# Shaping a minibinder against a Sphingomonas SRPBCC protein

The target, an SRPBCC domain-containing protein from Sphingomonas, has this sequence: MSDKTVIRPDPLVSDRHFDAPRALVFRAWTTAEHIRAWFSPEGMTTPEAVVEFRPGGRFEICMEAPDGEQYWSRGSFIDIVENEKIVWEAGGHANEERTSSFHVVTTVEFTDDSAGTNMHVHQAYEVYDDAGIAAVGGAPEGWRTTLDKLEREVTRMKAG

The starting design is a minibinder of 84 residues: SNLNITKETFPYPINPYRMIKKLLKEGGDPEDIKTLLEIKLDQIKDIATPEEIKRLKELIENPKTAKEALDMLIEVQARHLRNQ

Two parts of the binder form the starting interface. Helix 1 and the loop before it reach target loop residues such as G43, M44 and P66, strand residues E69 and Y71, and helical residues D130, A131, A134 and E141. Helix 4 lies against the target's helical stretch from D130 to V136 and extends toward target I7, P9 and D10.

None of this has been tested experimentally: the structures and outcomes are all model-based predictions. Each step makes one substitution in the best design so far, and only improvements are carried forward. Residues belong to the binder unless identified as the target's.

## Helix 4 and the neighbouring face of helix 1

Would Q77W disrupt binding to the target? Yes, binding is predicted to suffer badly. Q77, in helix 4, only grazes target I133, A134 and G137. Tryptophan offers more surface but finds no lasting contact, while the binder shifts and P13 loses target E141. The large ring system probably cannot be accommodated in the original arrangement.

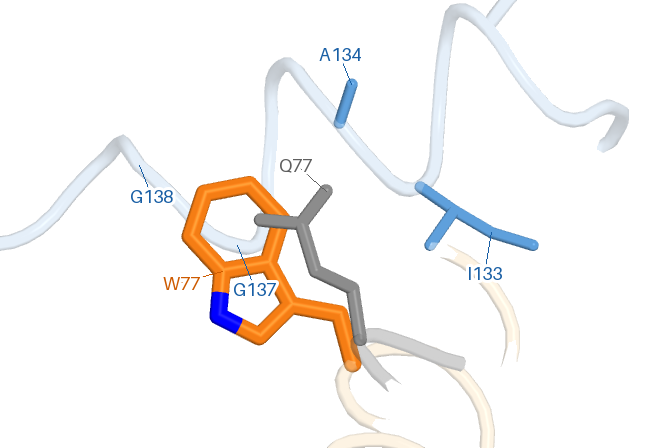
Q77W is shown with the old side chain in gray, the new one in orange, and target I133, A134, G137 and G138 in blue. Throughout, dashed lines are the polar contacts of just the one model drawn; the description keeps to bonds found in a majority of the models.

What happens to binding if we go with E75S? Very little; predicted binding is roughly unchanged, so E75 stays. This helix 4 glutamate rests against target M1, a contact the shorter serine gives up. Elsewhere, P13 gains target P41, and R18 moves away from target A94 and R98. The contact with the tip of the target chain appears dispensable.

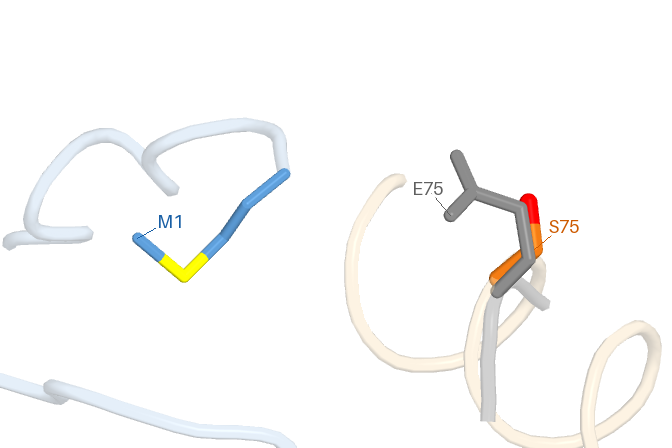
E75S is shown beside target M1.

What does Y17F do to the interaction with the target? It loosens the modelled interaction greatly. Y17, in helix 1, lies against target D130, A131 and A134, whereas the phenylalanine variant cannot be placed reliably. Only a hydroxyl has been removed, which suggests that the polar tip matters, although no hydrogen bond from it to the target is seen.

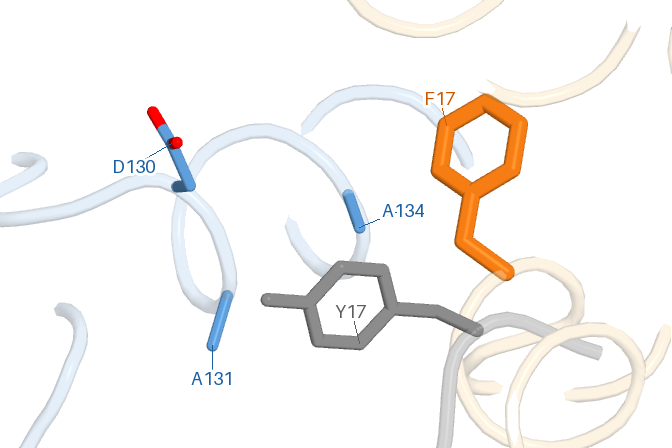
Y17F is shown with target D130, A131 and A134.

A quick check on A78L: gain, loss, or wash? A large predicted loss. A78, in helix 4, meets target I133 with a single methyl group, and with leucine there is no dependable bound arrangement. Both side chains are nonpolar, so the likely problem is size: alanine lets two helices approach closely.

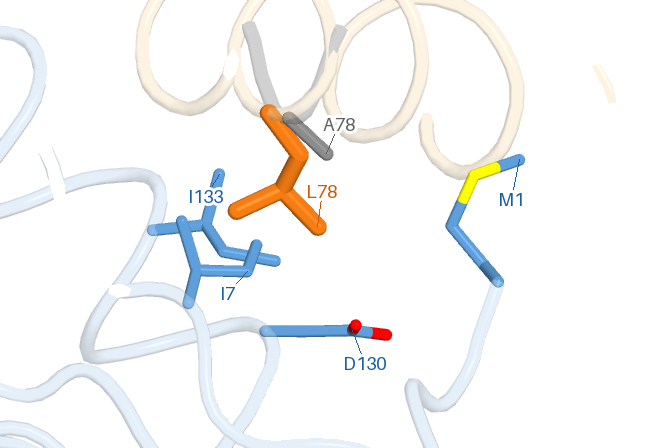
The A78L variant is laid onto the earlier design's pose, with target M1, I7, D130 and I133.

Would L81I disrupt binding? Yes, severe disruption is predicted. Farther along helix 4, L81 nestles among nonpolar target residues P9, I133 and V136. With isoleucine, the binder's placement becomes uncertain. The two residues are the same size, but isoleucine branches closer to the backbone, which may suit both this patch and the helix less well.

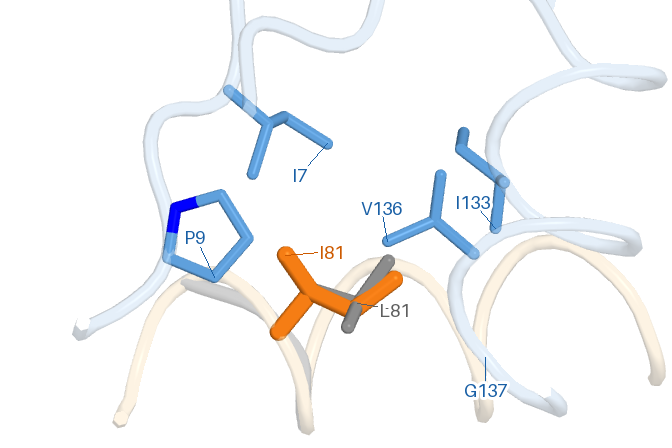
The L81I variant is laid onto the earlier design's pose, with target I7, P9, I133, V136 and G137.

What happens if we go with D71N? Predicted binding gets much weaker. Neither aspartate nor its neutral counterpart holds a steady target contact at this helix 4 position. Elsewhere, P13 gains target P41, while R18 loses its packing against target E69 and A94 and moves away from target R98. Most of those changes also accompany the harmless E75S, so the contacts do not clearly explain the drop.

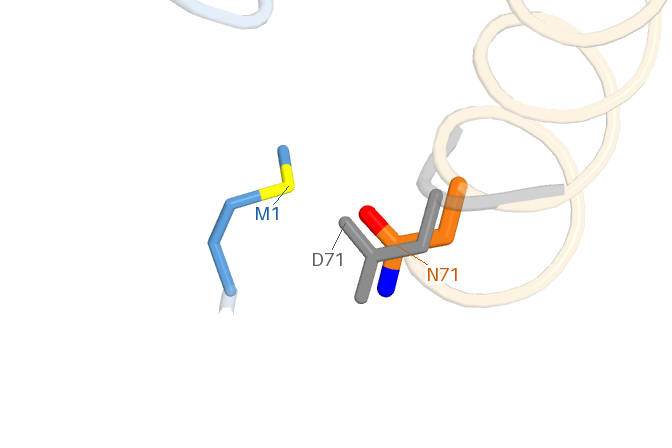
D71N is shown with target M1.

What does I74Y do to the interaction? It loosens it sharply in the prediction. I74, in helix 4, fits against target D130, I133 and A134, and the tyrosine variant has no well-defined position on the target. A long, rigid ring may be too much for a space that suits a compact aliphatic side chain.

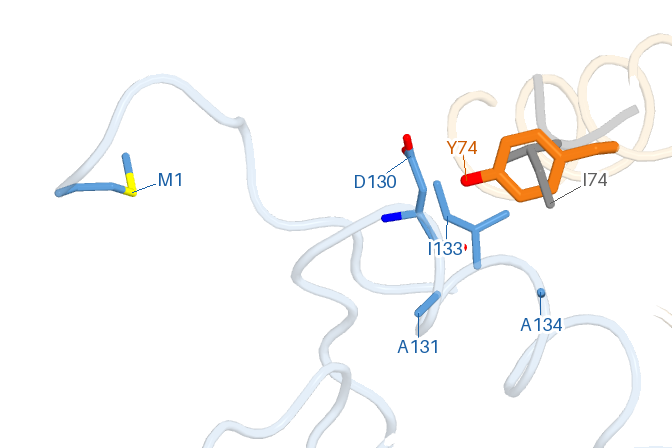
I74Y is shown with target M1, D130, A131, I133 and A134.

Is I74W a gain, a loss, or a wash? A large computed loss. Again, isoleucine's contacts with target D130, I133 and A134 give way to an uncertain complex. Two different aromatic residues failing here strengthens the inference that room is limited.

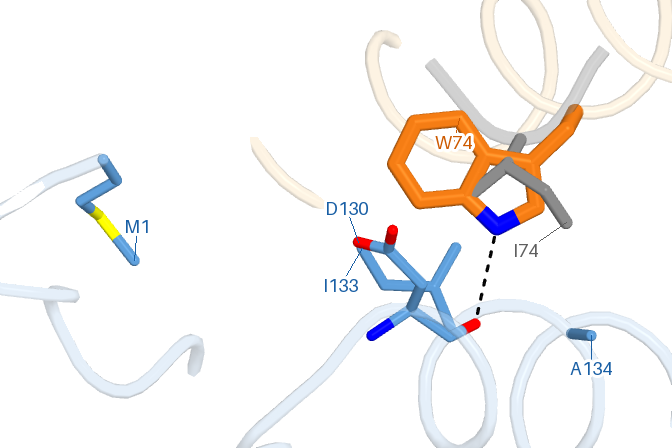
I74W is shown with target M1, D130, I133 and A134.

Would Y17T disrupt binding? Yes, it is expected to weaken greatly, and no reliable complex emerges. Threonine has a hydroxyl, but it is probably too short to cover target D130, A131 and A134 as tyrosine does. Taken with Y17F, this suggests that neither a ring nor a hydroxyl is enough alone.

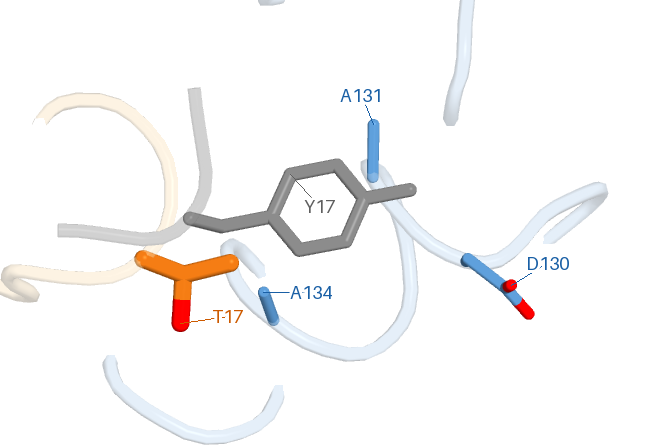
Y17T is shown with target D130, A131 and A134.

What happens to binding with I74L? Nothing much; the prediction is about the same, and I74 stays. Leucine keeps the contacts with target D130 and A134 but lets go of target I133, while R18 loses target A94. Position 74 seems to tolerate a different shape when the side chain remains aliphatic and similar in size.

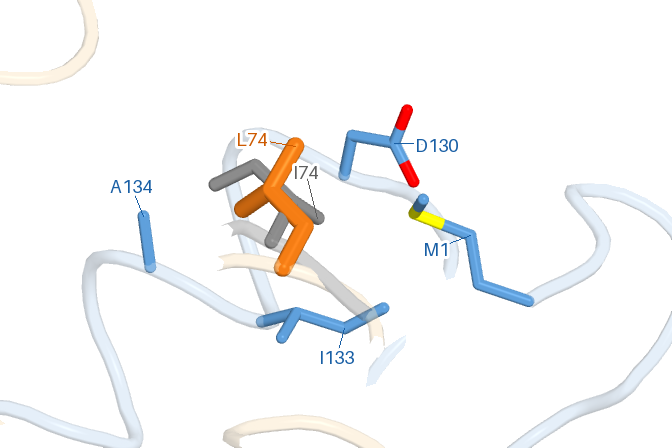
I74L is shown with target M1, D130, I133 and A134.

## Helix 1 and the loop leading into it

What does Y12H do to the interaction? It loosens the predicted interaction greatly. Y12, in the loop before helix 1, leans on target E141, but histidine keeps no steady hold on the target. R18 also moves away from target R98. The smaller, more polar ring plausibly lacks the reach and surface to anchor this loop.

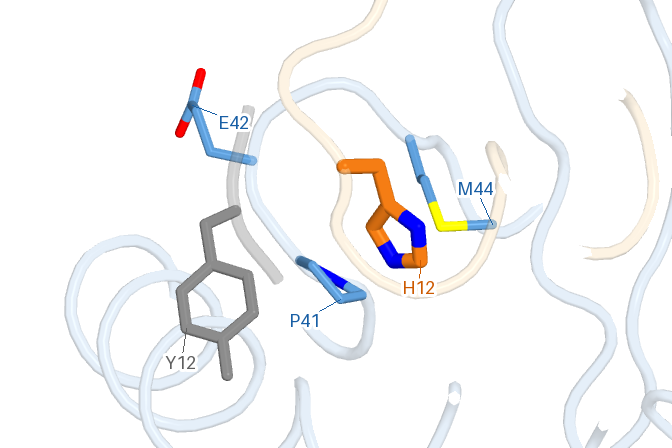
Y12H is shown with the old binder laid onto the new pose, beside target P41, E42 and M44.

A quick check on Y17R: gain, loss, or wash? A large loss, by prediction. Arginine might seem a natural partner for the acidic target D130, yet the variant cannot be placed with confidence. Tyrosine also covers target A131 and A134, and a flexible, charged chain is probably a poor replacement on that nonpolar surface.

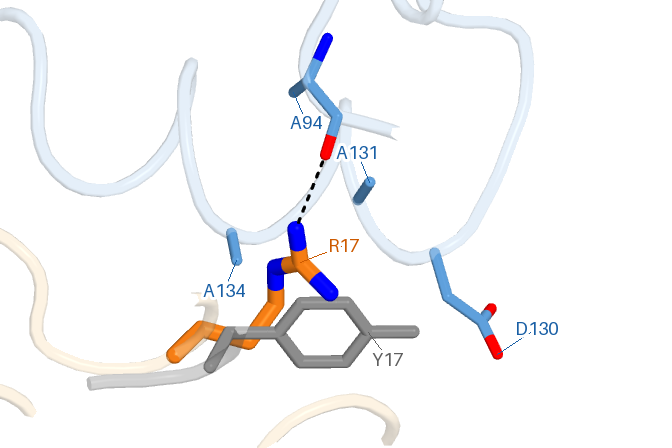
Y17R is shown with target A94, D130, A131 and A134.

## Around the rim of the interface

Would K67E disrupt binding? No, it is predicted to enhance binding, and this becomes the best design so far. Neither lysine nor glutamate makes a steady target contact from this helix 4 position, so contacts do not explain the gain. Reversing the charge might alter electrostatics within the binder, but that is conjecture.

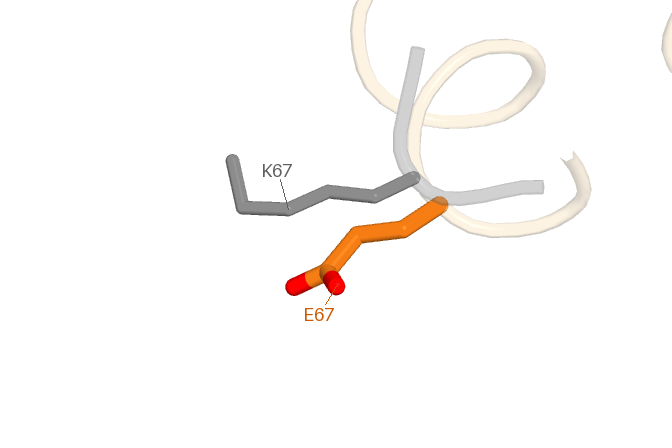
K67E is shown with no target residue close enough to be drawn.

With K67E in place, what happens if we add R18H? Predicted binding is roughly unchanged, so R18 stays. This helix 1 arginine touches target E69 and Y71 and forms a salt bridge with the glutamate. Histidine keeps only target Y71. The salt bridge seems to add little overall, as is common when charged groups can interact with water instead.

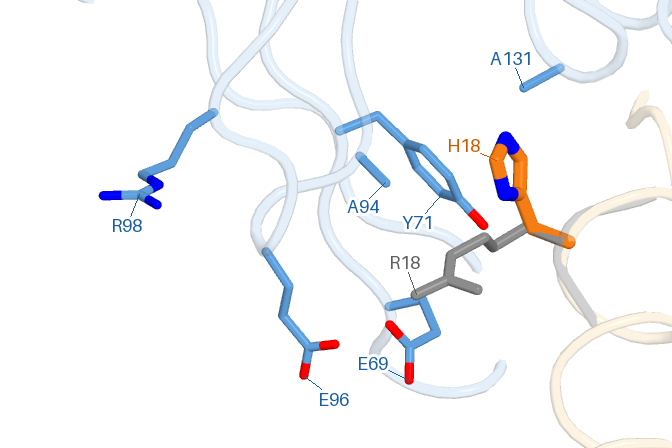
R18H is shown with target E69, Y71, A94, E96, R98 and A131.

What does K40Y do to the interaction? It tightens the modelled interaction, making K67E+K40Y the best design so far. From helix 2, lysine and tyrosine alike only brush target A134, so no new contact accounts for the result. The ring may help support the binder's own structure near the interface.

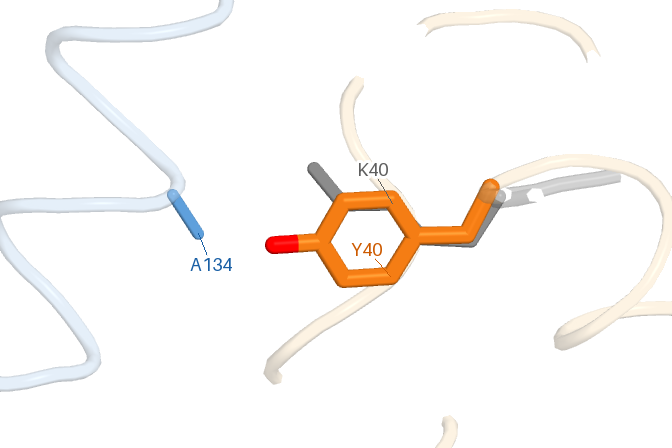
K40Y is shown beside target A134.

## Helices 3, 4 and 1, at and behind the binding face

Is E52D a gain, a loss, or a wash? A predicted wash, and E52 stays. The substitution shortens a helix 3 side chain while keeping its negative charge. Neither version engages the target steadily, which fits the lack of effect.

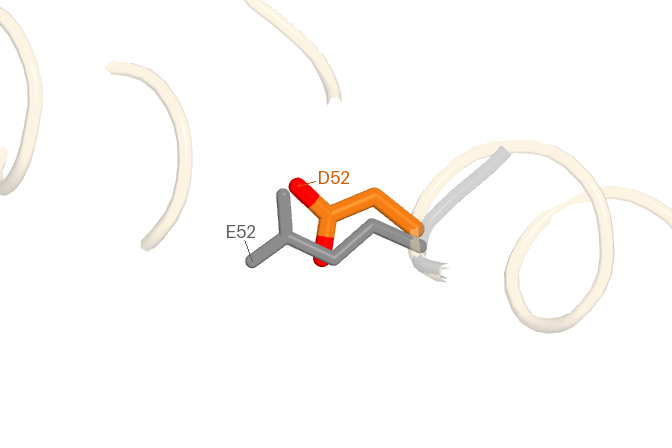
E52D is shown with no target residue near enough to appear.

Would Q77Y disrupt binding? Yes, predicted binding weakens, so Q77 stays. In the best design so far, this helix 4 glutamine skims target I133, A134, G137 and G138. Tyrosine presses against target G137 alone. Together with Q77W, this suggests that an aromatic ring suits the spot less well than a flexible, polar side chain making light contact.

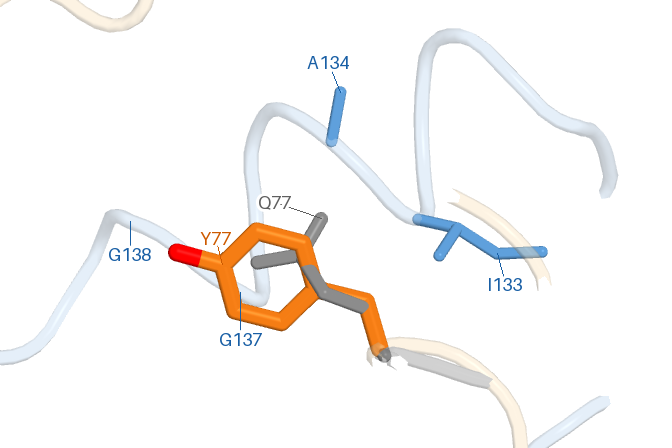
Q77Y is shown with target I133, A134, G137 and G138.

What happens to binding if we go with P16V? It is predicted to improve, and the substitution is kept. Neither residue at this helix 1 position holds a target contact, but the neighbours rearrange. F10 gains target D67, and Y12 gains target P41 and a hydrogen bond to the backbone of target E42. Meanwhile, P13 loses target E42 and E141, and I14 loses target M44. Proline restricts the backbone and lacks an amide hydrogen, so replacing it may let the helix and the preceding loop settle differently.

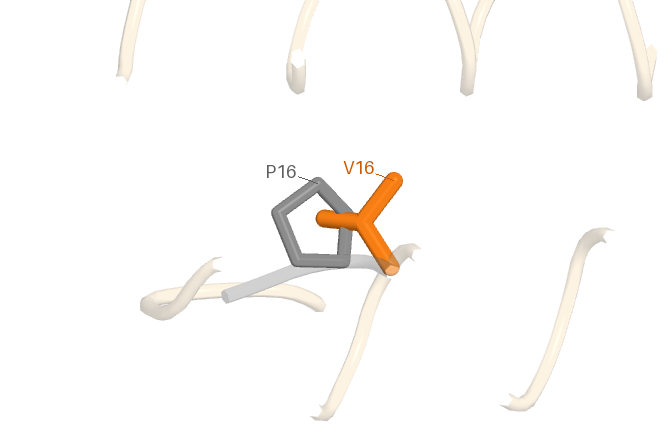
P16V is shown with no target residue close enough to be drawn.

## The whole interface

The best design overall carries P16V+K40Y+K67E and is predicted to bind far better than the start: SNLNITKETFPYPINVYRMIKKLLKEGGDPEDIKTLLEIYLDQIKDIATPEEIKRLKELIENPKTAEEALDMLIEVQARHLRNQ

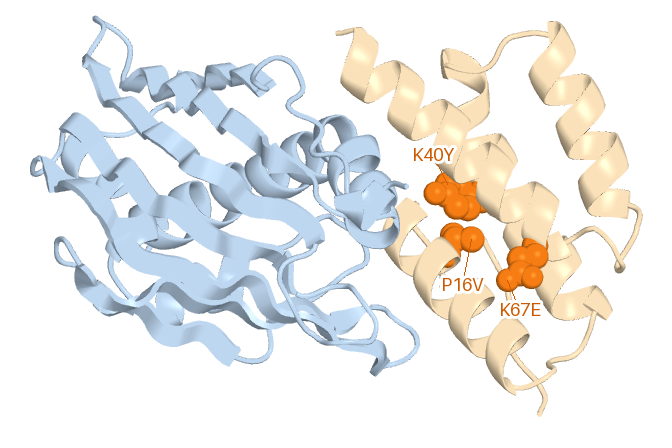
The final complex is shown with the target in pale blue, the binder in pale orange, and the side chains of P16V+K40Y+K67E as orange spheres.

In this confidently modelled complex, the loop and helix 1 supply one group of anchors. Y12 lies among target P41, E42, M44, E141 and G142, with hydrogen bonds to the target's E42 backbone and to target T145. I14 now meets target Y71, A94, A131, A134 and A135, though no alternative is tested there. Y17 covers target D130, A131 and A134. The predictions favor tyrosine at both 12 and 17, while position 18 accepts histidine as well as arginine.

Helix 4 supplies the other group, centred on target I133. Here the predictions favor isoleucine or leucine at 74, a small alanine at 78 and leucine at 81, along with glutamine at 77 and, for unclear reasons, aspartate at 71. They argue against aromatic rings at 74 or 77, leucine's bulk at 78, and even the conservative change to isoleucine at 81.

All the predicted gains come from positions with little or no direct target contact. What the predictions favor for this target is therefore a binder that keeps its tyrosine anchors and closely fitted aliphatic face, supported by valine at 16, tyrosine at 40 and glutamate at 67.